# Designing a minibinder against a WbqC family protein

The target is a WbqC family protein.

Target sequence: MTAASPPRTAVIMQPTYLPYLGYFQLMAAASVFVFLDDVQFARRSWQSRNRILTAQGELMLTVPVKKHDRDTPIHAIQIDDSQPWRDKHLAAIRHAYGKRPFFAEGWAFISEQLARERDGGLADLTCGLTQAAAAQLGITPDFVRASDLKAPGARSEHLLAVCRAVEAQAYVSPMGSADYMEEDGVFQAADFPARFQPFRLVEYPQGRDPFTPYMGFVDALMNVGWDGMRALVAP

Starting binder sequence: KELTLEELKEFLSENFSFFKDFFEENEEFEEELLEAFKNKDKKKFIKLLSEYMLDEDFFYDEYVYLFEKLRDYFFGR

A model of the two together, with the target as the first chain:
Amino acid sequence: MTAASPPRTAVIMQPTYLPYLGYFQLMAAASVFVFLDDVQFARRSWQSRNRILTAQGELMLTVPVKKHDRDTPIHAIQIDDSQPWRDKHLAAIRHAYGKRPFFAEGWAFISEQLARERDGGLADLTCGLTQAAAAQLGITPDFVRASDLKAPGARSEHLLAVCRAVEAQAYVSPMGSADYMEEDGVFQAADFPARFQPFRLVEYPQGRDPFTPYMGFVDALMNVGWDGMRALVAP
Amino acid sequence: KELTLEELKEFLSENFSFFKDFFEENEEFEEELLEAFKNKDKKKFIKLLSEYMLDEDFFYDEYVYLFEKLRDYFFGR
């Protein structure tokens, strides 16, 4: 028996503002990474907000969005640029991390990314920023927006349809999805390989004690730089 | 402690970043969520958040962290 080429593996995650390291660990397992932007936006979710760590503790940074109908999908959400949120986020990041070992490196990235002109869509910002961070980490799957796929279904049926639309042979999911996917039985019935990947938490020199996990990736970037982050997200 | 539901919502909004601008007048979900927390029912707390956020459990680890942080603050001294 000879070794076959690795299967084309899909990872599917909702677009997230400044995602934590586990997002990138999952992305590193992907041949194709799908931004699940065709599902309903949830204003209070990580889709538009995430945390940094200050001397006063965790601080939530929220990208403001324009008024929208309850069932509006993520890909249709527009940023409310009438608010000075870019300046506020950058000021908060500078205050939180200005004395950290890799501030210059981290600042160069985040200030450029938030200043970059894009279409006014929330998903354009979050997907673009996340892809730029992935490039710095050497994580280079095919990137796809689910909104470009017209995949049908809900829950596990939708995930399987997305996997098929991107011609994946296997699926890797966060561990937290295991119960509902096993209850749905959709992947099993289709005989479609799926596995679940836990987040591998590794503490890094955060400059605070005790260590605070699950911060947006900027926290790690400012404390250990891109080289240090590659070690934290590598298999 | 003997906080009313509204006093608990206000306290969480002021002291935990996750709950900043979180509570929106959906009293049934918010009551169920906070009751699950009061009962120390981690599994139900996470399920309620994932269902309401429509995120299909993609963010399970963050909700575990949130629950444990709240539990340690209120009960784990």

Every structure and binding outcome described here is a computational prediction rather than a measurement.

## The loop beside target Arg44

Phe22Tyr in the binder: probable impairment of binding. Both rings lie against target Arg44, but the loop's backbone hydrogen bond to that arginine is lost with tyrosine. The added hydroxyl may nudge the loop out of position. The starting design remains the running best.

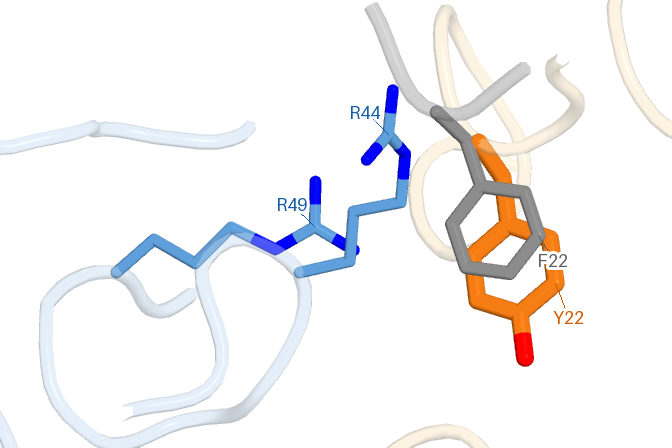
Phe22Tyr near target Arg44 and Arg49, with the old side chain in gray, the new one in orange and target residues in blue. Throughout, dashed lines are the polar contacts of just the one model drawn; the description keeps to bonds found in a majority of the models.

## Helix 4 of the binder

Asp61Asn leaves predicted binding about unchanged. The amide rests against target Tyr214 as the carboxylate does, suggesting that charge matters little on a side chain this short. Asp61 stays.

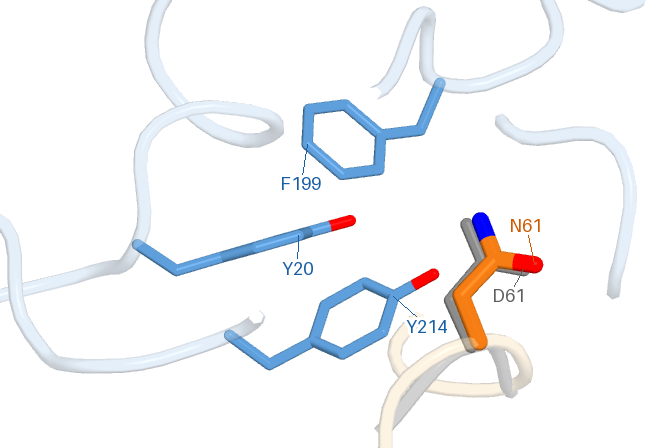
Asp61Asn with target Tyr20, Phe199 and Tyr214.

The Asp61Glu variant is predicted to be a better binder than the running best. Where aspartate touches target Tyr214, glutamate lies against target Phe199 and hydrogen-bonds to its backbone. The extra methylene probably supplies the necessary reach. This edit is carried forward.

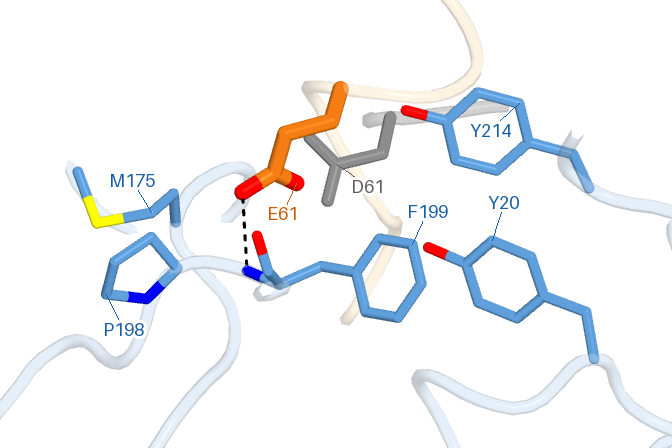
Asp61Glu with target Pro198, Phe199 and Tyr214.

The binder bearing Glu61Val/Lys69Tyr is expected to engage the target far less tightly than the running best does. It has no reliable modelled placement. Valine cannot make the side-chain hydrogen bond to target Phe199, and tyrosine cannot replace Lys69's salt bridge with target Glu58. Either loss could contribute, and both edits are discarded.

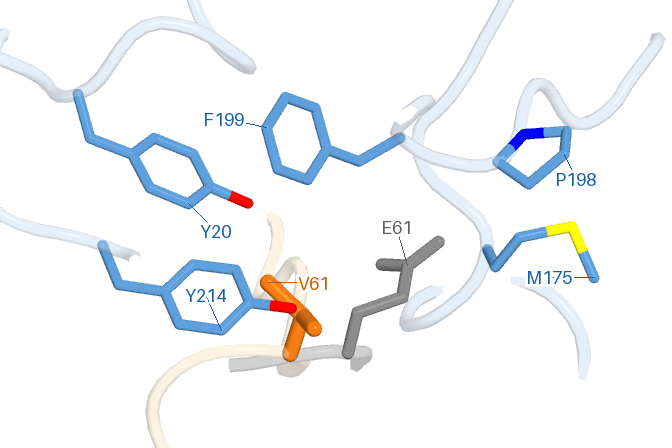
Glu61Val, laid onto the earlier design's pose, with target Pro198, Phe199 and Tyr214.

## The binder's loops and neighboring helices

When Asp21Trp/Asp57Asn is introduced, the predicted complex is much weaker. Trp21 lies against target Arg49 and Met60, but the loop loses backbone hydrogen bonds to target Arg43 and Arg49. Asn57 only grazes the target, whereas Asp57 contacts target Met13 and Pro174 and hydrogen-bonds to the backbone of target Gln14. With both loops disturbed, neither edit can be singled out, and neither is kept.

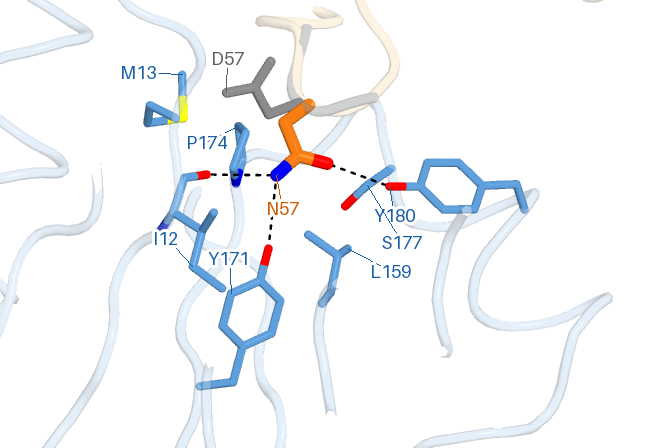
Asp57Asn with target Ile12, Met13, Pro174 and Tyr180.

Phe18Arg/Lys20Thr: probable impairment of binding. Arg18 preserves the contact with target Trp46 and the backbone bond to target Arg49, but brings its positive charge close to that arginine. Thr20 loses Lys20's backbone bond to the same residue. Repulsion and a loosened loop are both plausible causes, and the pair is dropped.

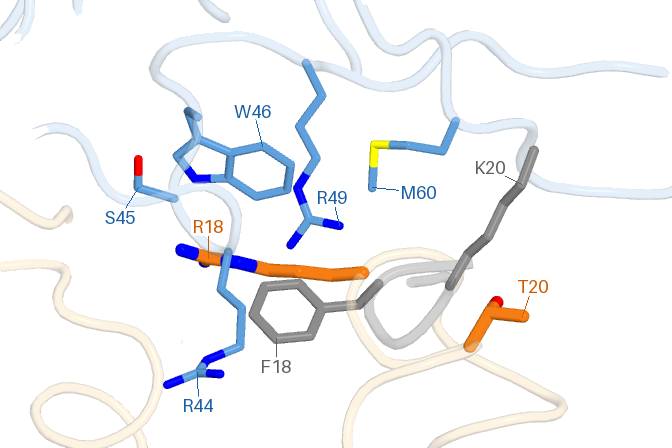
Phe18Arg/Lys20Thr with target Trp46, Arg49 and Met60.

Glu62Met/Tyr65Arg greatly weakens predicted binding, and the binder's position becomes uncertain. In the running best, Glu62 touches target Trp46 and Tyr214 and forms a salt bridge with target Arg51, while Tyr65 rests on target Pro213 and Tyr214. The pair removes both a charge partner and a ring from helix 4, so the cause is ambiguous. It is set aside.

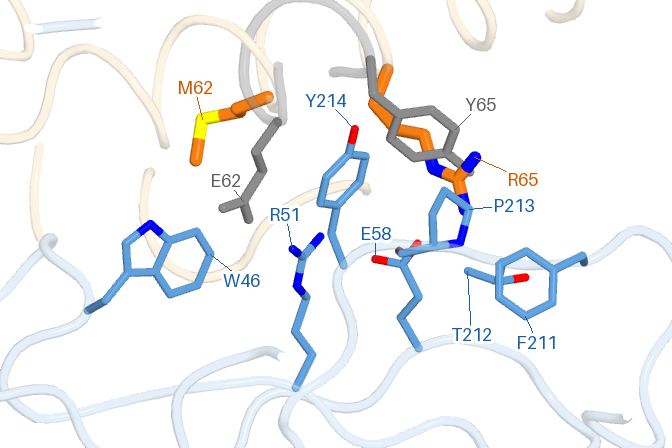
Glu62Met/Tyr65Arg, laid onto the earlier design's pose, with target Trp46, Arg51, Pro213 and Tyr214.

The Met53Leu/Phe58Leu variant is predicted to be a far worse binder than the running best. No dependable arrangement emerges. Met53, in helix 3, ordinarily meets target Ser45 and Trp46, and the loop residue Phe58 meets target Gly176. Leucine keeps both positions hydrophobic, so shape or reach may matter at one or both. The original residues stay.

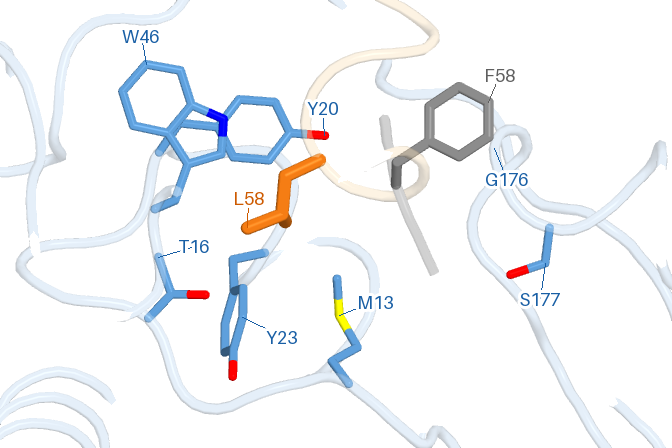
Phe58Leu with target Met13, Tyr20, Trp46 and Gly176.

The binder bearing Phe18Trp/Tyr65Pro is expected to hold the target much less tightly than the running best does. It too cannot be placed with confidence. Tryptophan may crowd the space beside target Trp46. Proline removes the ring lying on target Pro213 and Tyr214 and, lacking a backbone NH, may distort helix 4. Neither edit is retained.

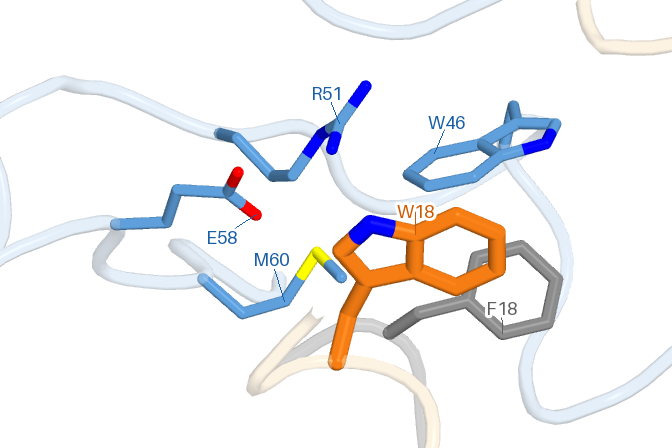
Phe18Trp with target Trp46, Arg51, Glu58 and Met60.

## The loop facing target Tyr180 and Gln14

When Glu56Gly is introduced, the modelled complex is weaker. Glu56 lies against target Tyr180 and bonds to it through its own backbone, whereas glycine makes no lasting contact. Neighboring Asp57 also loses its bond to target Gln14, so added flexibility may unsettle the loop. Glu56 stays.

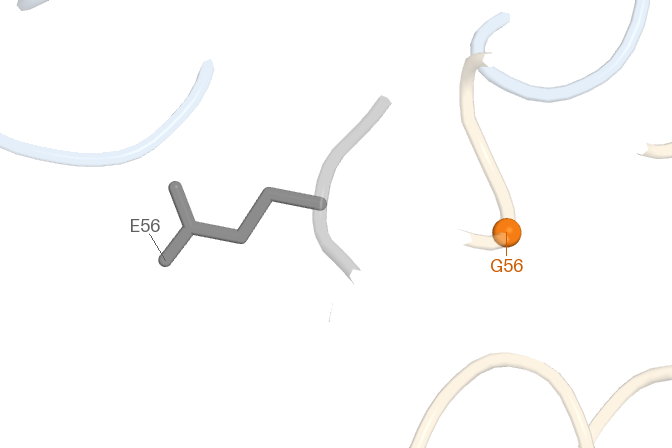
Glu56Gly, with the old binder laid onto the new pose and no target residue close enough to draw.

Asp57Phe: probable severe impairment of binding. The variant finds no convincing position on the target. A phenyl ring cannot reproduce aspartate's hydrogen bond to the backbone of target Gln14, and may be too bulky beside target Met13 and Pro174. This isolated edit suggests that Asp57 itself matters, and the aspartate is retained.

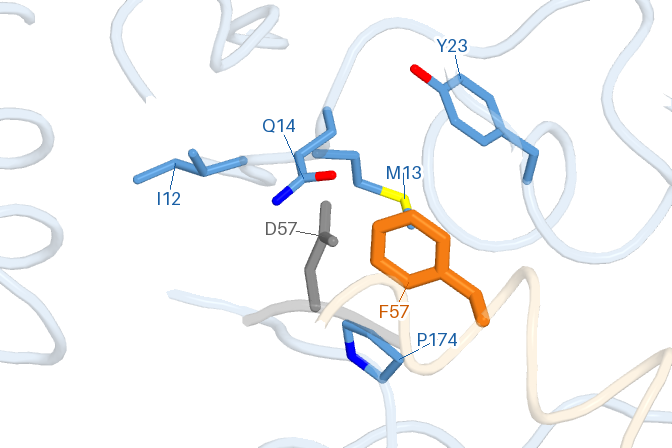
Asp57Phe, laid onto the earlier design's pose, with target Met13, Gln14 and Pro174.

## The strands around target Arg51 and Glu58

Ser17Ala/Glu62Tyr strengthens predicted binding. Ser17 hydrogen-bonds to target Glu58; Ala17 bonds to it through the backbone and also nestles against target Arg51, Leu59 and Met60. Tyr62 gives up the salt bridge with target Arg51 but lies against it, keeping the contacts with target Trp46 and Tyr214. Aromatic rings pair well with arginine, which may offset the lost charge. The edits share the credit and together enter the running best.

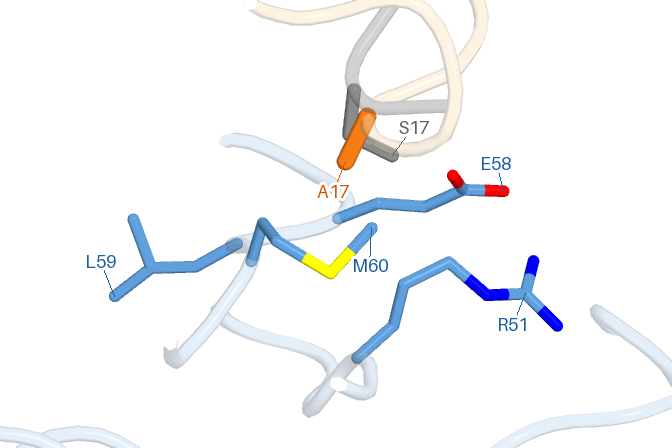
Ser17Ala with target Arg51, Glu58, Leu59 and Met60.

The Phe16Ile variant is predicted to bind about as well as the running best. Phe16 only brushes target Glu58, and isoleucine makes no persistent contact. Contacts gained and lost elsewhere seem to balance, as might be expected after an edit at the rim. Phe16 stays.

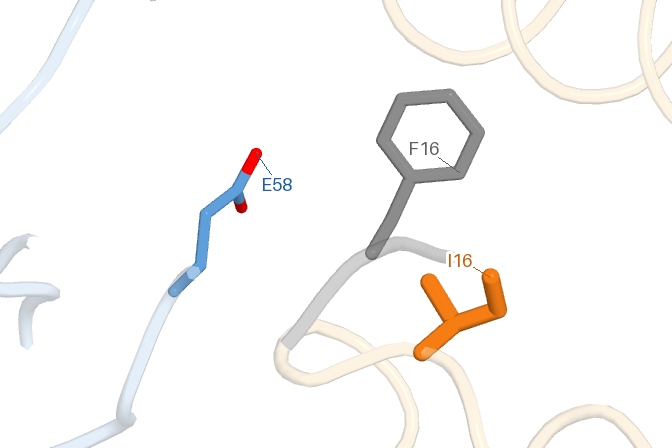
Phe16Ile with target Glu58.

## The loop between binder helices 3 and 4

The binder bearing Phe58Gln is expected to engage the target far less tightly than the running best does. In this comparison, Phe58 sits among target Met13, Thr16, Tyr20, Tyr23 and Trp46. Glutamine keeps only Tyr20 and Trp46 of these and hydrogen-bonds to the backbone of target Tyr214, while the whole binder shifts. The new bond apparently cannot replace the ring's packing, and the edit is dropped.

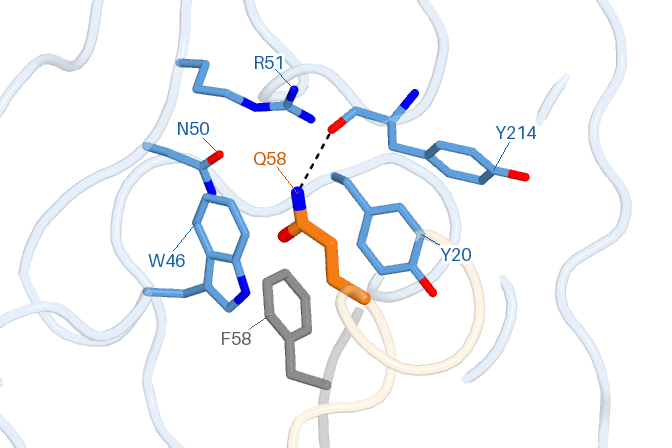
Phe58Gln, with the old binder laid onto the new pose, near target Tyr20, Trp46 and Tyr214.

When Asp55Gln is introduced, the predicted complex is tighter. Aspartate only skims target Gln14 and Trp46, whereas glutamine settles against target Gln14 and Ser45. A longer, neutral side chain probably fills this polar gap better. The edit joins the running best.

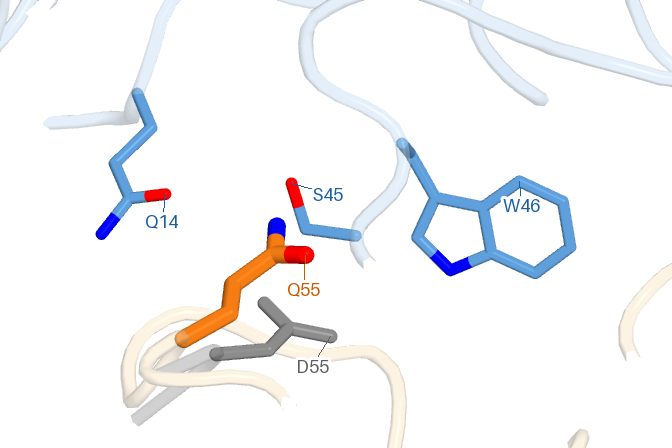
Asp55Gln with target Gln14, Ser45 and Trp46.

Phe59Tyr: probable impairment of binding. Phe59 occupies a largely hydrophobic pocket formed by target Met13, Tyr20, Gly22, Tyr23, Leu26 and Pro174. Tyrosine instead lies against target Tyr20 and Trp46 and hydrogen-bonds to target Asn50. Burying a hydroxyl is costly, which may explain why the ring leaves the pocket. Phe59 stays.

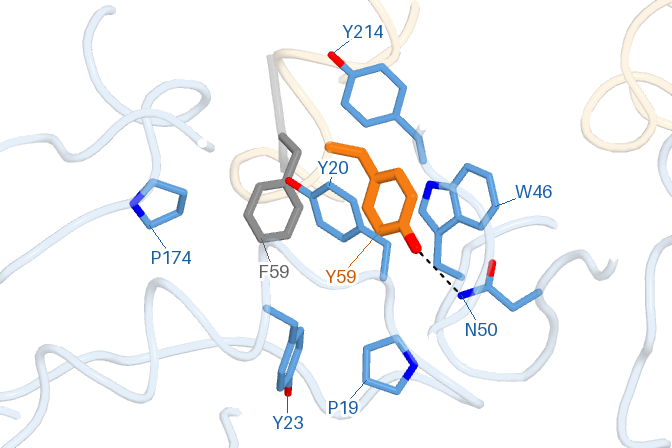
Phe59Tyr with target Tyr20, Tyr23, Trp46, Asn50 and Pro174.

Phe58Glu weakens predicted binding. Here Phe58 is modelled against target Gly176, with a hydrogen bond between their backbones, so its exact seat varies among predictions. Glutamate instead contacts target Met13 and Gln14 and hydrogen-bonds to target Gln14 and Tyr20. As with glutamine, new polar bonds seem not to repay the loss of the ring, and the edit is not kept.

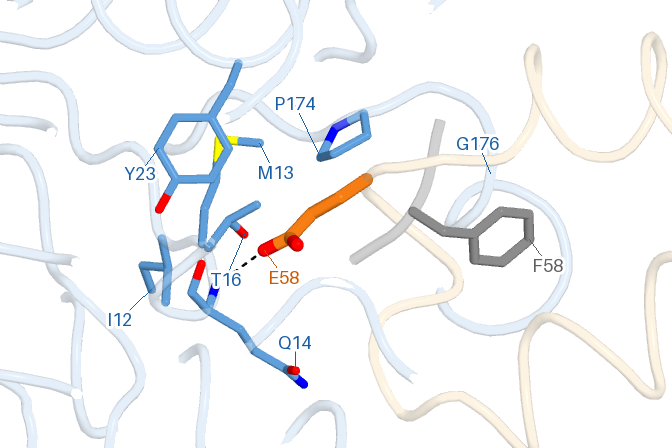
Phe58Glu with target Met13, Gln14, Tyr23 and Gly176.

## The interface as a whole

The best design overall carries Ser17Ala/Asp55Gln/Asp61Glu/Glu62Tyr. It is predicted to bind far better than the starting design, with a confidently modelled interface.

Final binder sequence: KELTLEELKEFLSENFAFFKDFFEENEEFEEELLEAFKNKDKKKFIKLLSEYMLQEDFFYEYYVYLFEKLRDYFFGR

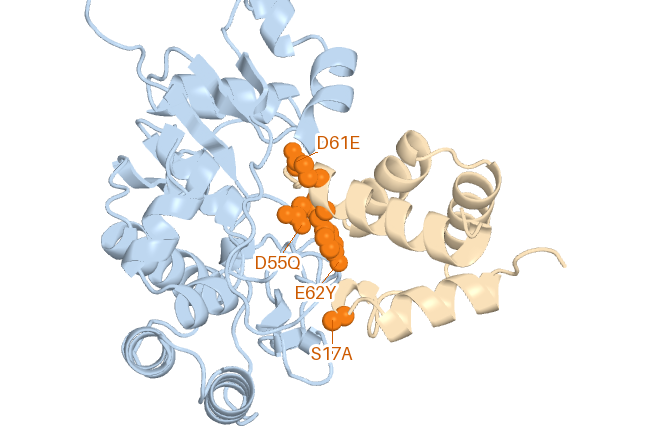
The final complex, with the target in pale blue, the binder in pale orange and side chains that differ from the start as orange spheres.

In the binder's central loop, the predictions favor phenylalanine at both 58 and 59, with Phe59 filling the pocket around target Met13 and Tyr23. They also favor Gln55 against target Gln14 and Ser45, Glu56 against target Tyr180, and a small hydrogen-bond acceptor, Asp57, at the backbone of target Gln14.

In helix 4, they favor the reach of Glu61 toward target Phe199. Rings at 62 and 65 appear to suit the surface around target Tyr214, though these positions are changed only in paired edits. The same caution applies to the small Ala17 and aromatic Phe18, which sit in a loop held by backbone bonds to target Glu58 and Arg49. Further along that loop, Phe22 rests on target Arg44.

The predictions disfavor hydroxyls on the binder's rings at 22 and 59, polar replacements at 58, bulk at 57, glycine at 56 and, more tentatively, positive charge beside target Arg49.